# Fitting a nanobody to a PqqD family protein

A surface that mixes nonpolar side chains with charged ones poses a double problem: a binder must cover the former without depriving the latter of water or a polar partner. The site considered here, on a PqqD family protein from Oscillospiraceae, sets leucine, tyrosine and proline among arginines and glutamates. All structures and outcomes below are computed, not measured, with binding judged by a model's score for the interface.

Target sequence: MTRRERRSRNYLEFIPLRDPGLPWREREPGLVTLTAAHRGFFNRVAQRCFGRPAASRIDLDRQGSFVWLQIDGARPVGEIGALLEARFGEEAAPLYPRLVRFIELLREYRFIRWNTE

Starting nanobody: QVQLVESGGALVQPGGSLRLSCAASGRTSSISLMRWYRQAPGKEREWVAYIFISSGRTLYEDSVKGRFTISRDDARNTVYLQMNSLKPEDTAVYYCAAIAFDDDDPYDYWGQGTQVTVSS

Numbering is sequential along each chain and follows no antibody scheme. Residues belong to the nanobody unless identified as the target's. Each step mutates the reference, the best design so far, and is compared with it.

## Step 1: S30→N, S55→L and F101→V

S30 has no stable partner, S55 hydrogen-bonds to target E13, and F101 in CDR3 lies against target S8, Y11 and L12. Mutating all three is predicted to impair binding severely. No reliable binding mode emerges, and the mutations' effects cannot be separated.

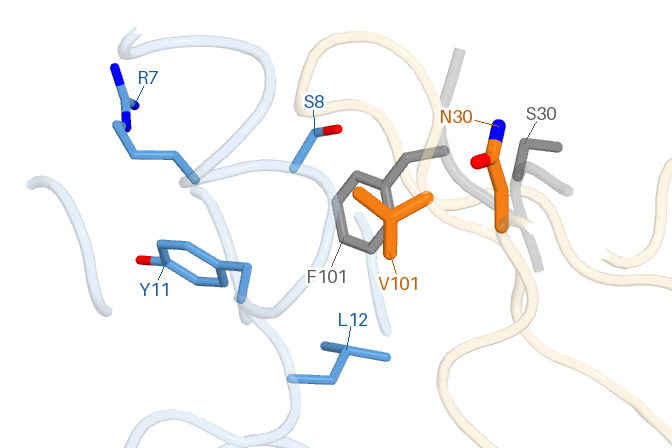
F101→V and S30→N, with old side chains in gray, new ones in orange, and target R7, S8, Y11 and L12 in blue. In every panel, a dashed line is a polar contact in that particular model; the text follows the consensus of the predictions, so the two can differ.

## Step 2: F52→I, I53→V and F101→V

In CDR2, F52 spans target L12, E13, P76 and G78, while I53 grazes target E13. Shrinking both, along with F101, gives a design that ranks far lower. Its placement is uncertain, plausibly because losing two aromatic rings removes too much packing surface.

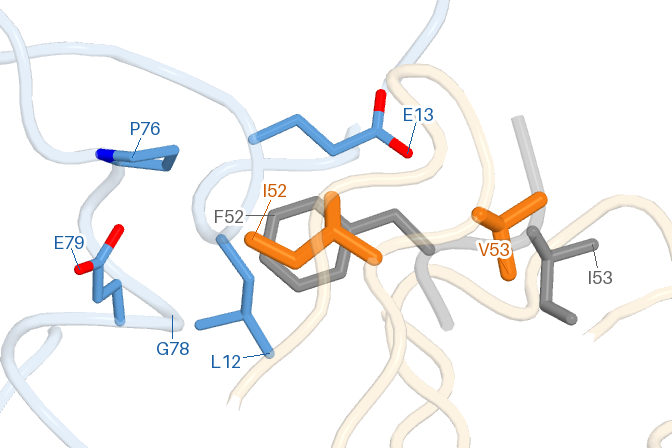
F52→I and I53→V beside target L12, E13, P76, G78 and E79.

## Step 3: R57→K, I99→L and P106→A

R57 forms a salt bridge with target E79, I99 meets target L12 and Y96, and P106 rests on target Y96, P97 and V100. The variant scores far below the reference. Without a dependable model of the complex, the cause remains open.

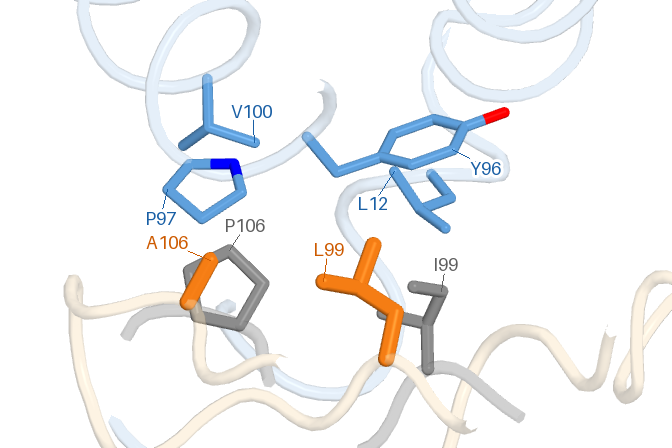
I99→L and P106→A with target L12, Y96, P97 and V100.

## Step 4: S32→G and S54→Q

S32 in CDR1 brushes target R9 and L12, and S54 hydrogen-bonds to target N10 and E13. The pair is predicted to improve binding and is carried forward.

Q54 keeps those bonds and adds packing against both partners. Target R9 gains a backbone hydrogen bond with S29 and contact with F101. Glutamine's reach, glycine's flexibility or both may be responsible.

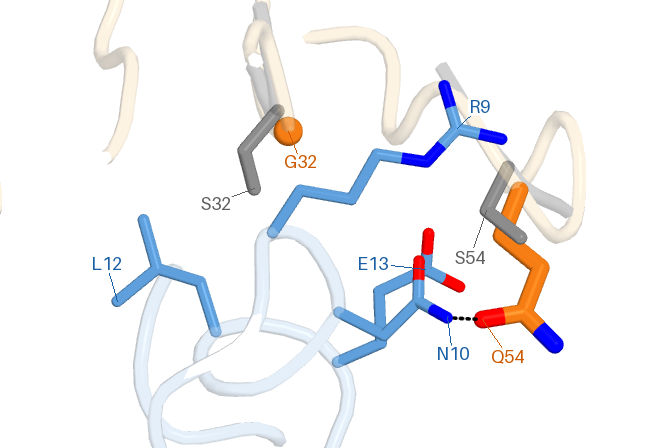
S54→Q and S32→G near target R9, N10, L12 and E13.

## Step 5: F101→Y and D105→R

F101 now covers target R7, S8, R9, Y11 and L12, whereas D105 only skims target R7. This variant ranks lower. Y101 loses target R7 and R9, and R105 finds no lasting partner. The added hydroxyl may fit poorly, or the arginine may be repelled by this basic stretch.

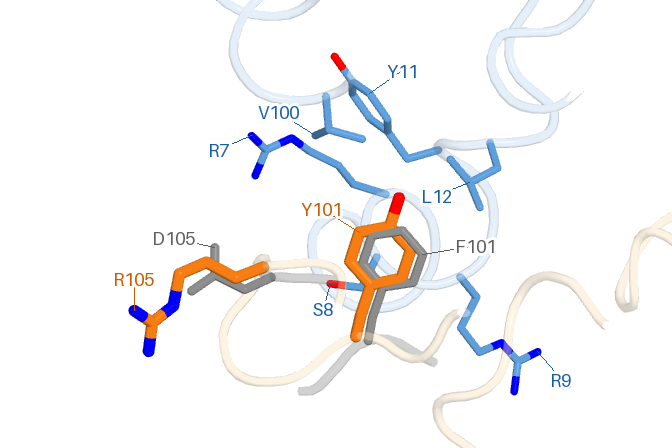
F101→Y and D105→R with target R7, S8, R9, Y11 and L12.

## Step 6: S55→L

S55 holds target E13 through backbone and side-chain hydrogen bonds. With leucine there, the nanobody is predicted to bind far worse and cannot be placed reliably. This isolated mutation suggests that the carboxylate suits a small hydrogen-bond donor much better than a bulky hydrocarbon.

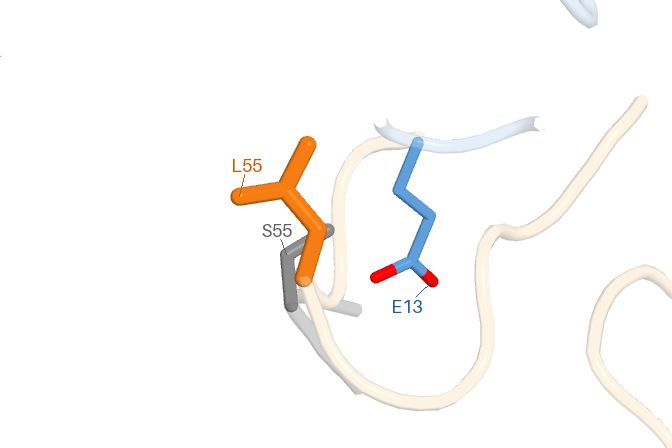
S55→L next to target E13.

## Step 7: Q54→S and I99→L

Q54 engages target N10 and E13, and I99 contacts target L12 and Y96. The double mutant scores far below the reference and has no convincing bound arrangement. Because the starting design accommodates S54, suspicion falls on leucine, which branches differently from isoleucine.

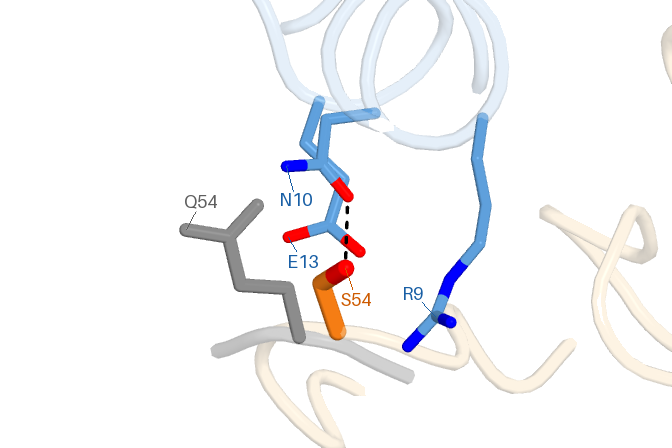
Q54→S beside target R9, N10 and E13.

## Step 8: I53→Y, Q54→K and D104→R

I53 lightly contacts target R9 and E13, Q54 bonds to target N10 and E13, and D104 leans on target R7. The combination ranks far lower.

Although Y53 makes a backbone hydrogen bond with target E13, K54 loses target N10 and sits near the like charge of target R9. R104 merely grazes target Y11. Added positive charge probably suits this arginine-rich segment badly.

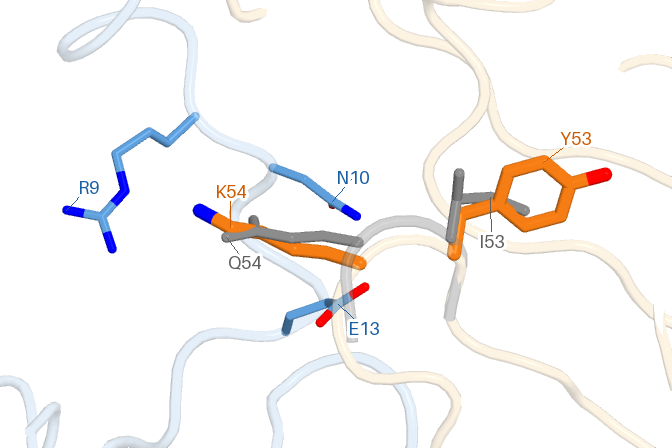
Q54→K and I53→Y with target R9, N10 and E13.

## Step 9: S29→L and G32→D

S29 has a backbone hydrogen bond with target R9, and G32 just reaches target R9 and E13. Replacing both is predicted to impair binding greatly.

D32 bonds to target N10 and Y11, and CDR3 gains salt bridges. However, L29 disengages, Q54 loses its bond to target N10, and F101 leaves target S8 and R9. The new contacts apparently do not repay those displaced.

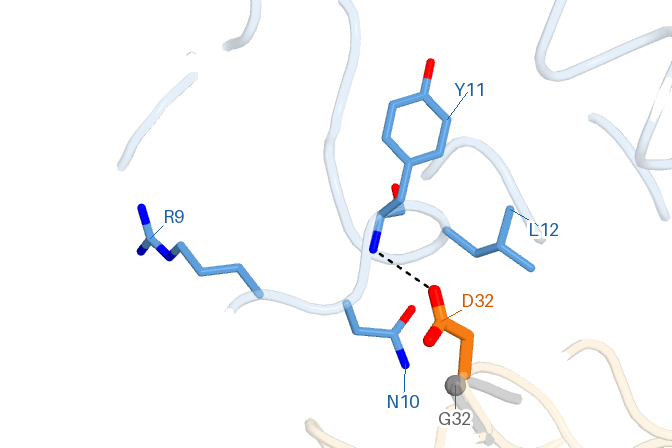
G32→D among target R9, N10, Y11 and L12.

## Step 10: Y50→M, I99→V and D108→E

Y50 touches target A82 and hydrogen-bonds to target Y96, I99 lies against target L12 and Y96, and D108 has no regular partner. The result scores above the reference and replaces it.

M50 makes only light contact, and V99 keeps both partners. E108 bonds to the backbone of target L95 and Y96 and packs against target Y96 and P97. Glutamate's extra methylene is a plausible source of the gain, though it is not tested alone.

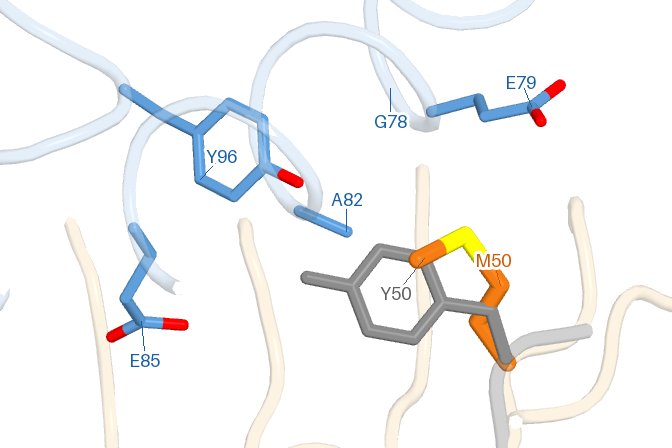
Y50→M facing target G78, E79, A82, E85 and Y96.

## Step 11: S55→A and F101→L

S55 bonds to target E13, and F101 covers target S8, R9, Y11 and L12. The variant is predicted to bind much worse. A55 retains only the backbone bond, while L101 trades target S8 and R9 for target N10. Both the missing hydroxyl and the missing ring could contribute.

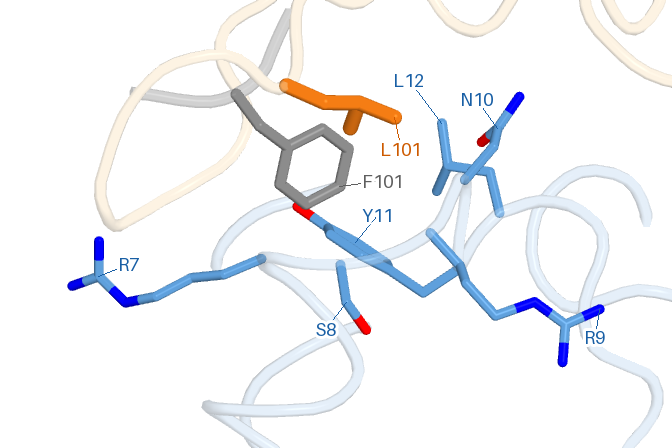
F101→L along target R7 through L12.

## Step 12: P106→A

P106 sits against target P97 and V100. Alanine ranks higher, and this design becomes the reference. A106 touches only target V100, so the contacts do not explain the gain; releasing proline's backbone constraint may help CDR3 settle. The loss in step 3 thus probably reflects the other mutations or the earlier background.

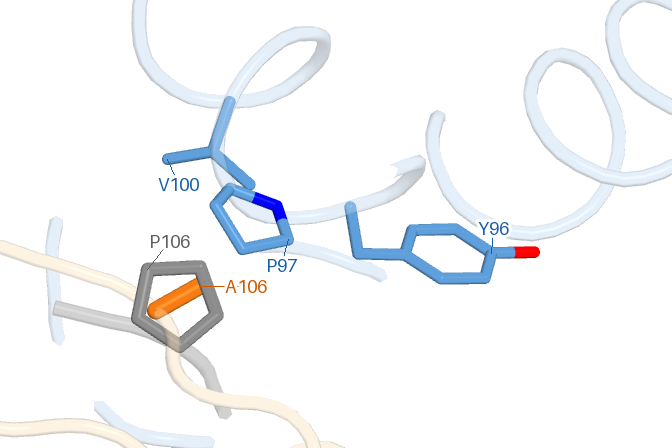
P106→A opposite target Y96, P97 and V100.

## Step 13: F101→D and D103→Y

F101 contacts target S8, R9, Y11, L12 and V100, while D103 brushes target R4 and R7. The mutations are predicted to impair binding. D101 hydrogen-bonds to target N10 and Y11, and Y103 to target R6, but these bonds seem a poor exchange for covering nonpolar surface. D104 also approaches the like charge of target E104.

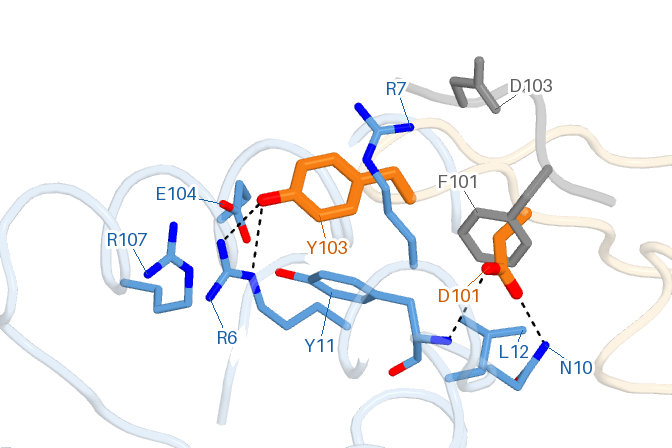
F101→D and D103→Y with target R6, R7, N10, Y11, L12 and E104.

## Step 14: R35→Y and V99→I

R35 forms a salt bridge with target E85 and lies against target Y96; V99 meets target L12 and Y96. This design scores below the reference. Y35 keeps the packing and I99 keeps valine's partners, making the lost salt bridge the likelier cause.

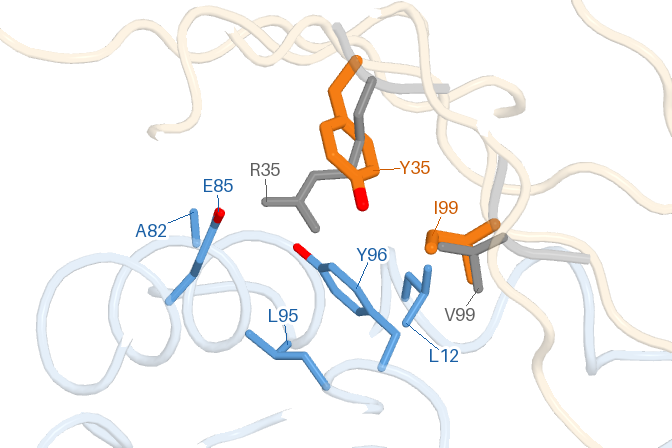
V99→I and R35→Y near target L12, E85 and Y96.

## Step 15: F101→V and A106→P

F101 stretches across target S8, R9, Y11, L12 and V100, the last of which A106 also touches. The variant ranks far lower. V101 reaches only target L12, and although P106 adds contact with target Y96 and P97, E108 loses part of its hold there. Step 12 implicates proline, and the missing ring probably adds to the cost.

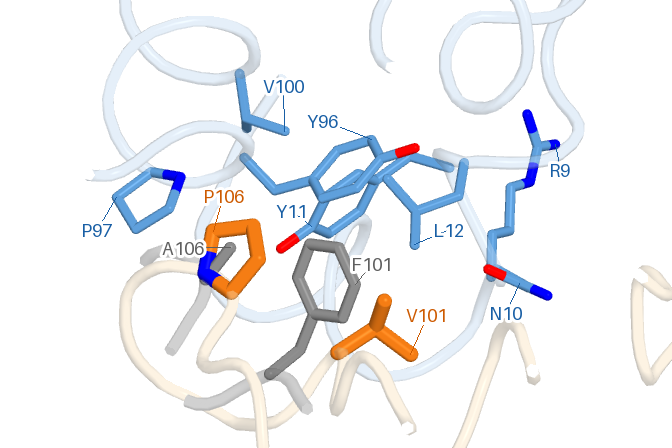
F101→V and A106→P with target R9, Y11, L12, Y96, P97 and V100.

## Step 16: L33→F

L33 in CDR1 nestles against target L12 and Y96. Phenylalanine is predicted to impair binding severely. No trustworthy complex results, which suggests that the space is too tight for a rigid ring.

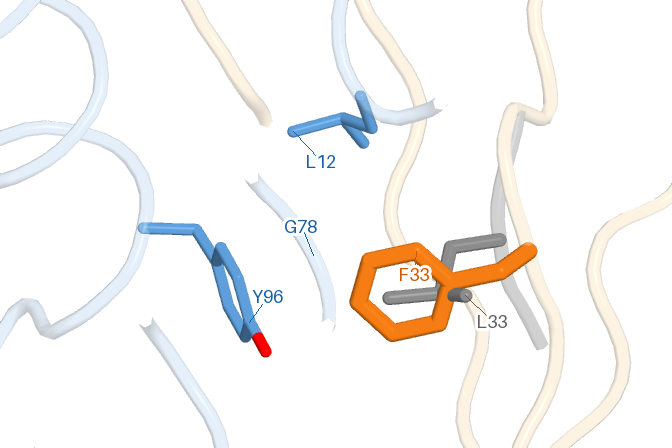
L33→F beside target L12, G78 and Y96.

## Step 17: G32→V, V99→L and E108→D

G32 grazes target R9, V99 contacts target L12 and Y96, and E108 bonds to the backbone of target L95 and Y96. Together the mutations score far below the reference.

V32 and L99 add packing, but D108 makes neither of glutamate's bonds, and S29 releases target R9. Aspartate is probably too short, and the larger side chains may displace their neighbours.

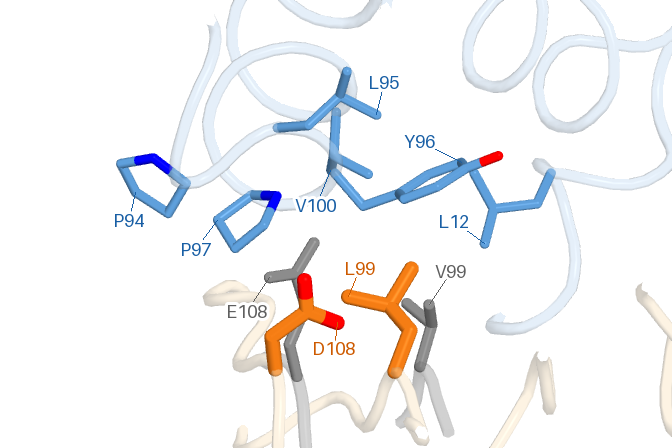
V99→L and E108→D with target L12, L95, Y96 and P97.

## The resulting design

The best design is the reference from step 12. It carries S32→G, Y50→M, S54→Q, I99→V, P106→A and D108→E, ranks far higher than the start, and has a confidently predicted interface.

Final sequence: QVQLVESGGALVQPGGSLRLSCAASGRTSSIGLMRWYRQAPGKEREWVAMIFIQSGRTLYEDSVKGRFTISRDDARNTVYLQMNSLKPEDTAVYYCAAVAFDDDDAYEYWGQGTQVTVSS

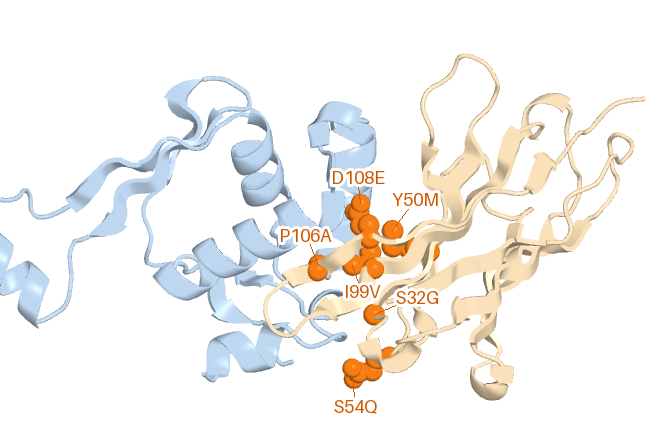
The final complex, with the target in pale blue, the nanobody in pale orange, and side chains that differ from the start as orange spheres.

## What the target asks of a binder

The predictions favor a closely fitted nonpolar cover over target L12 and Y96: phenylalanines at nanobody positions 52 and 101, leucine at 33 and a β-branched residue, valine in the best design, at 99. Alanine is preferred to proline at 106, beside target V100.

Around this core, they favor polar side chains of suitable length. S55 and Q54 engage target E13, E108 reaches the backbone of target L95 and Y96, and G32 may leave room for S29 to meet target R9. Charges are largely complementary, with R35 at target E85, R57 at target E79 and D104 at target R4.

The clearest mutations to avoid are L33→F and S55→L, each tested alone. Combined mutations argue less directly against replacing F101, placing leucine at 99, putting aspartate or valine at 32, shortening E108, or adding positive charge near the target's N-terminal arginines.